The target is a Fur family transcriptional regulator.

Target sequence: MREIKMKEYLKKFEEICRQHGIKVTPQRLAIYRELLTSKDHPSAVNIYEKVKEYFPHISLDTVNRTLLLFADLGLAQIIEGRGDPKRFDPNLSPHHHFRCIKCGRIIDFYCQEYDQLKVPEDLQKKYIITRMRVNIEGICDECQKKTS

Starting binder sequence: SFEDNMPGNEGLSPEEKKERTKRVMYTFLEVFFMLLIFQYLKLKHEGKSEKEIREFLEEQYNKGLKELKEDGAPEEYIEKFKEMFEEFMKKVFQ

This is the structural model for those sequences.
Amino acid sequence: MREIKMKEYLKKFEEICRQHGIKVTPQRLAIYRELLTSKDHPSAVNIYEKVKEYFPHISLDTVNRTLLLFADLGLAQIIEGRGDPKRFDPNLSPHHHFRCIKCGRIIDFYCQEYDQLKVPEDLQKKYIITRMRVNIEGICDECQKKTS
Amino acid sequence: SFEDNMPGNEGLSPEEKKERTKRVMYTFLEVFFMLLIFQYLKLKHEGKSEKEIREFLEEQYNKGLKELKEDGAPEEYIEKFKEMFEEFMKKVFQ
């Protein structure tokens, strides 16, 4: 399943880069590939350490700027938290997040009812709405075990 | 040896070095062919002929092959690179 979705995301990546006049360099492609293959919502440091294995001269600054560029292009979303490093979410399908306030785990979940939530009409009348997403905070199952 | 000189292999057993080197090398090759796919699509969009596109892709392949040989890559990786290129060309020019 991730392999099929990977090819679809890579095709979209090329289309968006071409439409915005963004060069598809080996480094940018490697960064995006590592972002897509991560099982977690990685930070720039996490991506940097993976890409450096096969591009040893890449800098963390280059990785960070590239991830921010991807967010600006809509290829990923920034997940910000309480002083933690930015994390990047390449999942473009509608989804929602649970965040553990103890360990910081972020878990994707899918809920059709939340996908269909209506933006309040007074906001729609006044503003252009580009996105709505549900974020739930709590204590994950692993952290509950530790508090027994 | 090539595995011994791979950055990040310090302190690994010989078997761990071989496994890590294979993973790193195959990842590098995968990225190379993802880039070739995008270069193919770009040239096709620009209206280049099949002959022009083949010549360009073969040039990129020959450059990559030369770099692998100059870096002392084991024959296993050179053979894999060749196999991947043959499969790539077959797929894009069916």

All structures and changes in binding described here are computed predictions, not experimental observations.

The first mutant changes the binder from E to F at position 30 and from V to I at position 31, and it ranks far worse than the starting design. Both positions lie in helix 1, where E30 forms a salt bridge with target R33 and V31 rests against target L29 and A30. The mutant cannot be placed reliably on the target. Losing the charge pair or crowding a close fit could each be responsible.

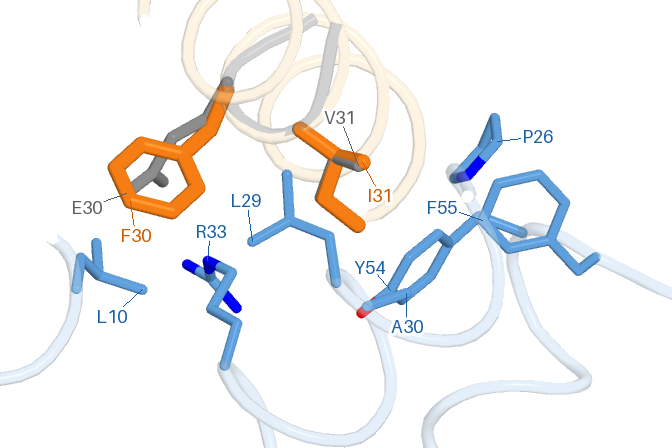
E to F at position 30 and V to I at position 31, overlaid on the earlier pose, with old side chains in gray, new ones in orange and target residues, including L29, A30 and R33, in blue. Dashes in these pictures mark polar contacts in a single prediction; the description keeps to bonds found in a majority of the models.

Changing F to L at position 28, also in helix 1, is predicted to stabilize the complex. The phenylalanine touches target Y54 and F55, whereas leucine keeps only Y54. Elsewhere, binder R20 gains a hydrogen bond to the backbone of target E53, and binder V31 and L41 meet target P26 and E14, respectively. The smaller side chain may let the whole helix settle more closely. This mutant becomes the running best.

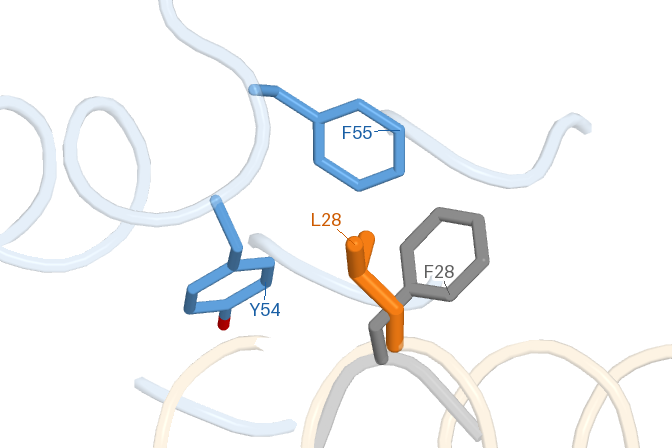
F to L at position 28, beside target Y54 and F55.

Two helix 1 mutations, F to S at position 38 and K to S at position 42, together give a better predicted binder. F38 lies against target E14 and V24, which serine only grazes, and position 42 hardly reaches target E14 in either form. Binder R20 also loses its hydrogen bond to the target backbone. These contacts do not explain the gain, and neither mutation can be credited alone. Both serines are carried forward.

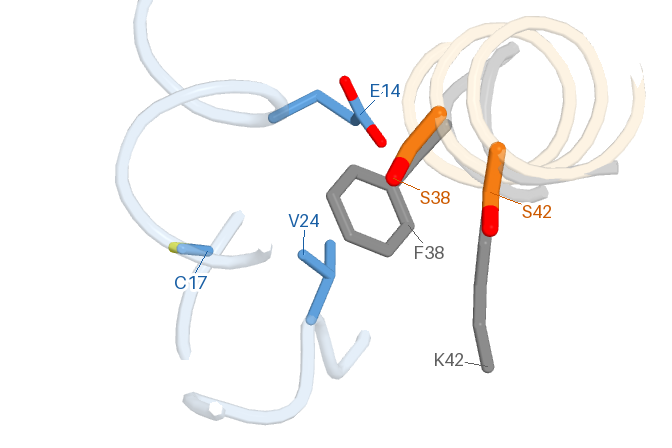
F to S at position 38 and K to S at position 42, with target E14, C17 and V24.

With R to E at position 20, affinity is expected to fall sharply. In the running best this helix 1 arginine only brushes target E53, yet the mutant has no dependable binding pose. A likely reason is that glutamate puts a negative charge near another, since electrostatics can matter even where direct contact is slight.

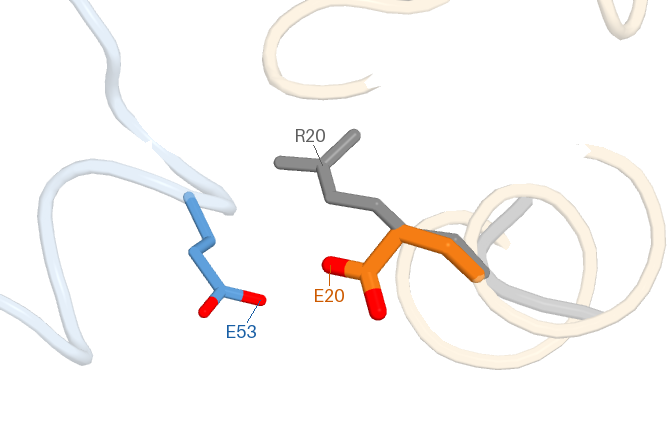
R to E at position 20, overlaid on the earlier pose near target E53.

The mutant combining L to D at position 41 with K to Y at position 91 ranks worse than the running best. In helix 1, L41 covers target K11 and E14, while aspartate retains only E14, a residue of like charge. Binder H45 also loses its hydrogen bond to target R18. In helix 3, the tyrosine reaches target K7, where the lysine has no lasting contact, but this apparently fails to offset the losses.

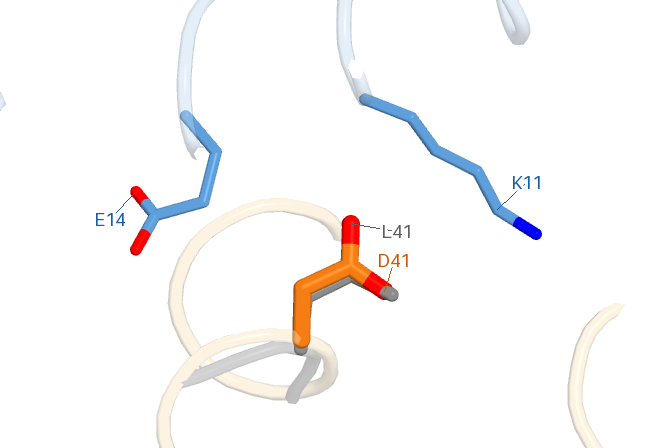
L to D at position 41, with target K11 and E14.

Mutating T to F at position 27 leaves predicted affinity about the same. The ring keeps this helix 1 position's contacts with target R33 and Y54 and adds target A30. Binder R20 regains its hydrogen bond to the backbone of target E53, but binder L28 loses touch with target Y54. The gains and the loss may cancel, and the running best keeps threonine.

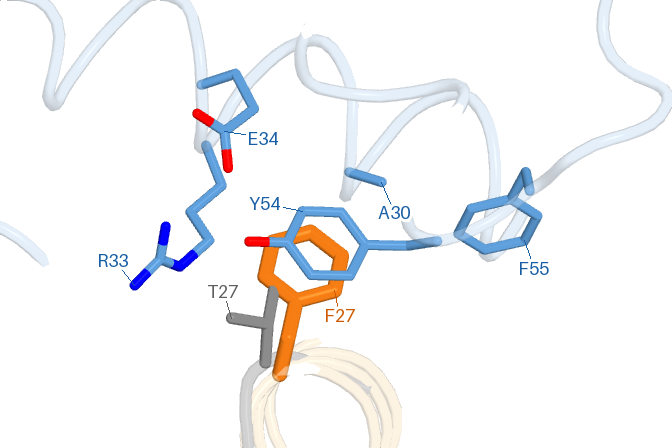
T to F at position 27, among target residues including A30, R33 and Y54.

Pairing T to F at position 27 with H to K at position 45 yields a poorer predicted binder. The phenylalanine brings the same contact changes as it does alone, which points to the lysine as the cause. H45, in helix 1, leans on target R18 and hydrogen bonds to it. Lysine stays in contact but replaces that bond with a positive charge close to the arginine, probably a repulsive arrangement. Neither mutation is kept.

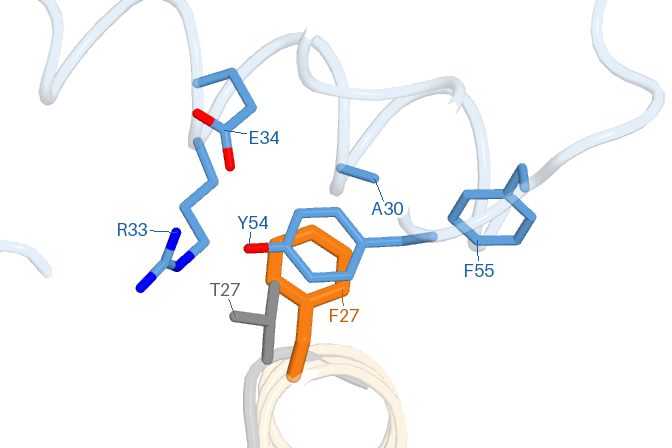
T to F at position 27 in the double mutant, near target A30, R33 and Y54.

Together, P to W at position 7 and M to F at position 34 are predicted to destabilize the complex greatly. P7 sits in a binder loop against target P56, and M34 extends from helix 1 between target L10, L29 and R33. No trustworthy pose emerges for the mutant. A rigid ring may not fit where flexible methionine does, although the bulky tryptophan could equally be at fault.

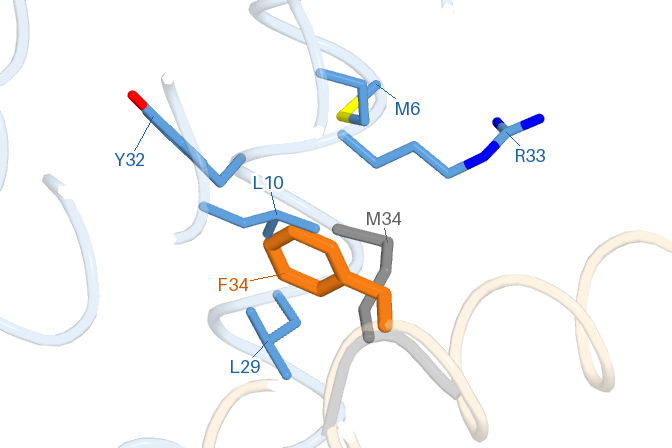
M to F at position 34, overlaid on the earlier pose near target L10, L29 and R33.

A mutant carrying E to K at position 30 and S to N at position 42 ranks far worse. Binder E30 lies along target R33 and forms a salt bridge with it, while S42 scarcely meets target E14. The mutant's placement is too uncertain to assign new contacts. Reversing the charge beside the arginine is the more plausible cause, though it is not tested separately.

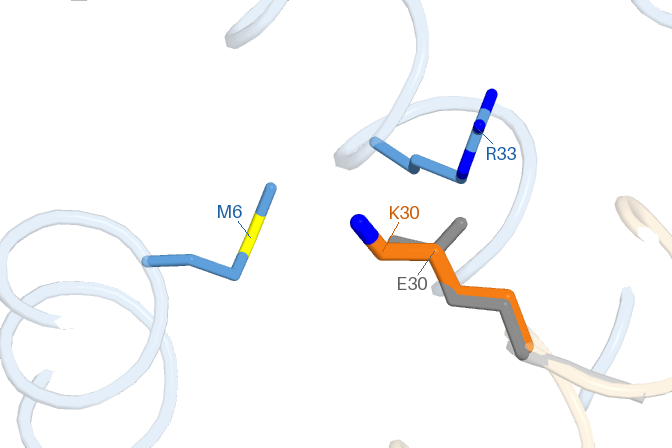
E to K at position 30, overlaid on the earlier pose with target M6 and R33.

Changing L to P at position 35 along with S to T at position 42 is expected to reduce affinity severely. Binder L35 covers a hydrophobic patch of target V24, P26 and L29, whereas S42 is peripheral. The model finds no convincing way to seat this mutant. Proline lacks the backbone hydrogen needed within a helix and probably distorts helix 1, but a contribution from threonine cannot be excluded.

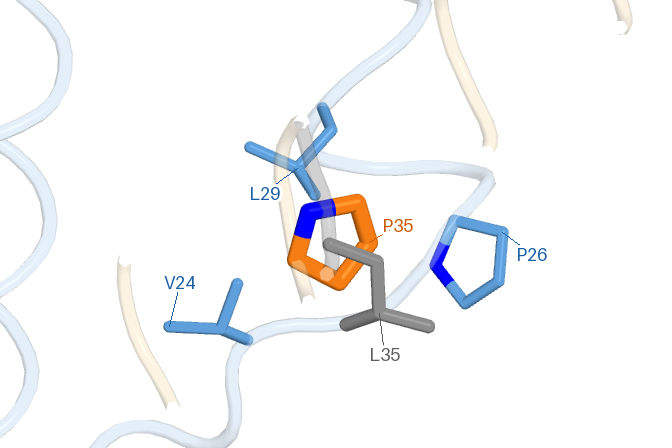
L to P at position 35, overlaid on the earlier pose with target V24, P26 and L29.

The combination of L to F at position 28 and V to L at position 31 is a much poorer predicted binder. In the running best, L28 touches target Y54 and V31 fits against target P26 and A30. The mutant's own contacts are uncertain. Because the starting design holds a pose with F28, that reversal alone may not explain so large a drop. Both mutants that enlarge V31 fare badly, suggesting limited room, though neither isolates it.

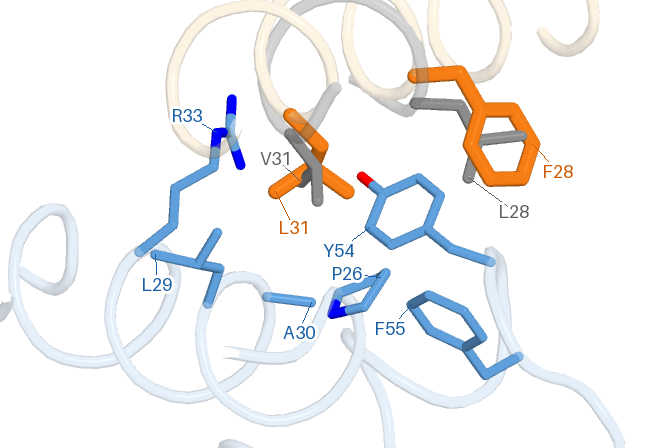
L to F at position 28 and V to L at position 31, near target P26, A30, Y54 and F55.

On its own, V to I at position 24 is predicted to destabilize the complex strongly. This valine in binder helix 1 sits against target Y54, and with isoleucine no well-defined pose is found. The mutation adds just one methylene group, so the site may be very tight, although the contacts do not establish a clash. The running best is unchanged.

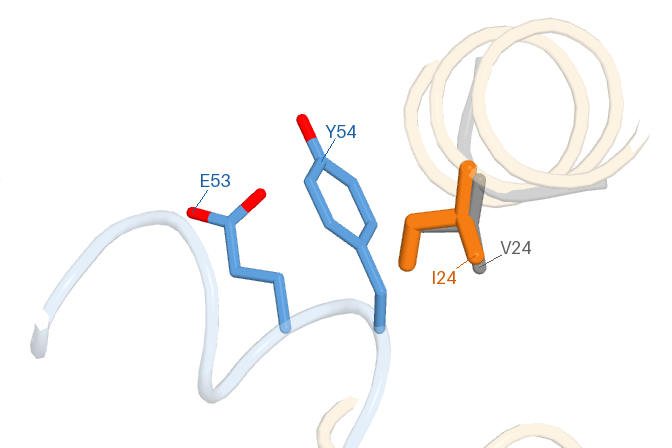
V to I at binder position 24, beside target E53 and Y54.

Introducing I to Y at position 37 and K to E at position 91 is expected to enhance affinity greatly. In helix 1, isoleucine only skims target L10, whereas tyrosine spreads across target K7, L10 and K11. In helix 3, glutamate forms a salt bridge with target K7 from a position that had no steady partner. Binder R20 also recovers its hydrogen bond to the backbone of target E53. A ring against the lysines' hydrocarbon stems and an acid at one charged tip plausibly both help, but their shares are unknown. This mutant becomes the running best.

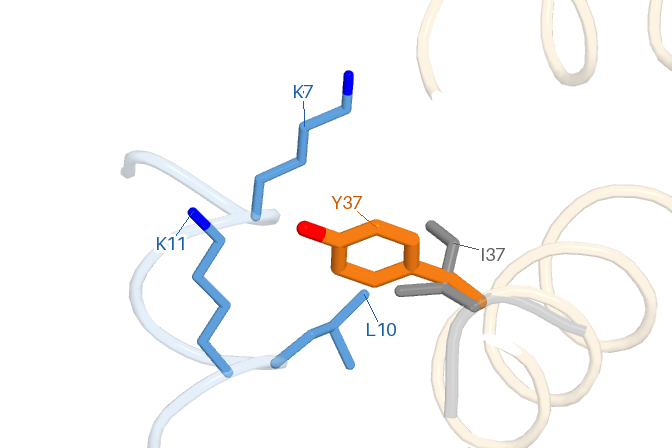
I to Y at position 37, with target K7, L10 and K11.

The mutant with L to Y at position 35 ranks about level with the running best. Tyrosine preserves the leucine's contacts with target P26 and L29 but gives up target V24. The patch seems to accept a ring without rewarding it, and leucine stays.

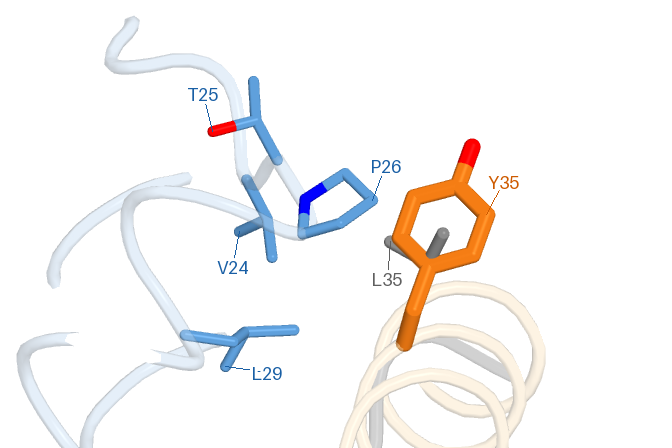
L to Y at position 35, with target V24, T25, P26 and L29.

Predicted stability is essentially unchanged by L to F at position 35. Phenylalanine trades target V24 for T25 while keeping P26 and L29, and binder S38 comes into contact with target E14. As with tyrosine, covering the patch appears to matter more than the exact shape of the side chain. The mutation is not carried forward.

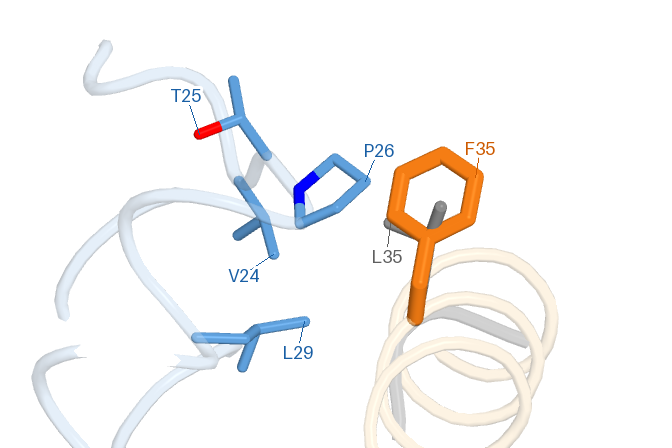
L to F at position 35, with target V24, T25, P26 and L29.

The best design overall carries F to L at position 28, I to Y at position 37, F to S at position 38, K to S at position 42 and K to E at position 91. It ranks far better than the starting design, and its interface is modelled with confidence.

Best binder sequence: SFEDNMPGNEGLSPEEKKERTKRVMYTLLEVFFMLLYSQYLSLKHEGKSEKEIREFLEEQYNKGLKELKEDGAPEEYIEKFKEMFEEFMKEVFQ

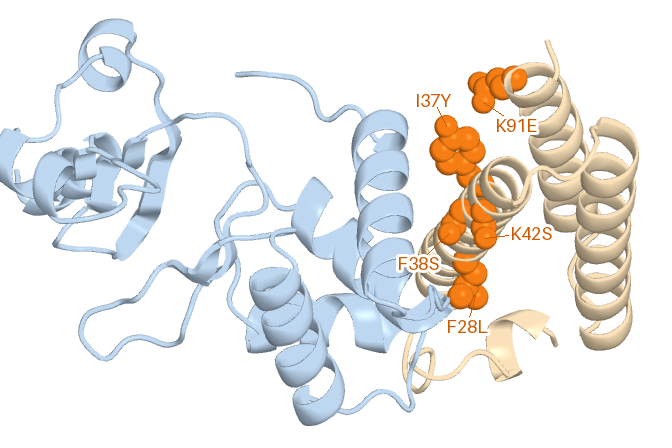
The whole complex, with the target in pale blue, the binder in pale orange and side chains that differ from the start as orange spheres.

For this target, the predictions favor a helix with a closely fitted, mostly hydrophobic face. Binder V24, T27 and L28 gather around target Y54, with leucine preferred to phenylalanine at position 28. Binder V31, M34 and L35 cover the surface around target L10, P26, L29 and A30, and binder P7 adds a loop contact with target P56. Toward target K7, K11 and E14, the favored binder has tyrosine at position 37 and leucine at 41, with small serines at 38 and 42. Aromatic rings are tolerated at binder positions 27 and 35, without clear gain.

Around that face, the predictions favor complementary polar partners: binder R20 for target E53, binder E30 for target R33, binder H45 for target R18 and binder E91 for target K7. They argue against like charges at these pairs, most clearly at binder positions 20 and 45, and against even modest added bulk at binder position 24. On the weaker evidence of paired mutations, they also disfavor losing the binder's acid at 30, enlarging 31, placing large rings at 7 or 34, putting aspartate at 41 and introducing proline into the helix at 35.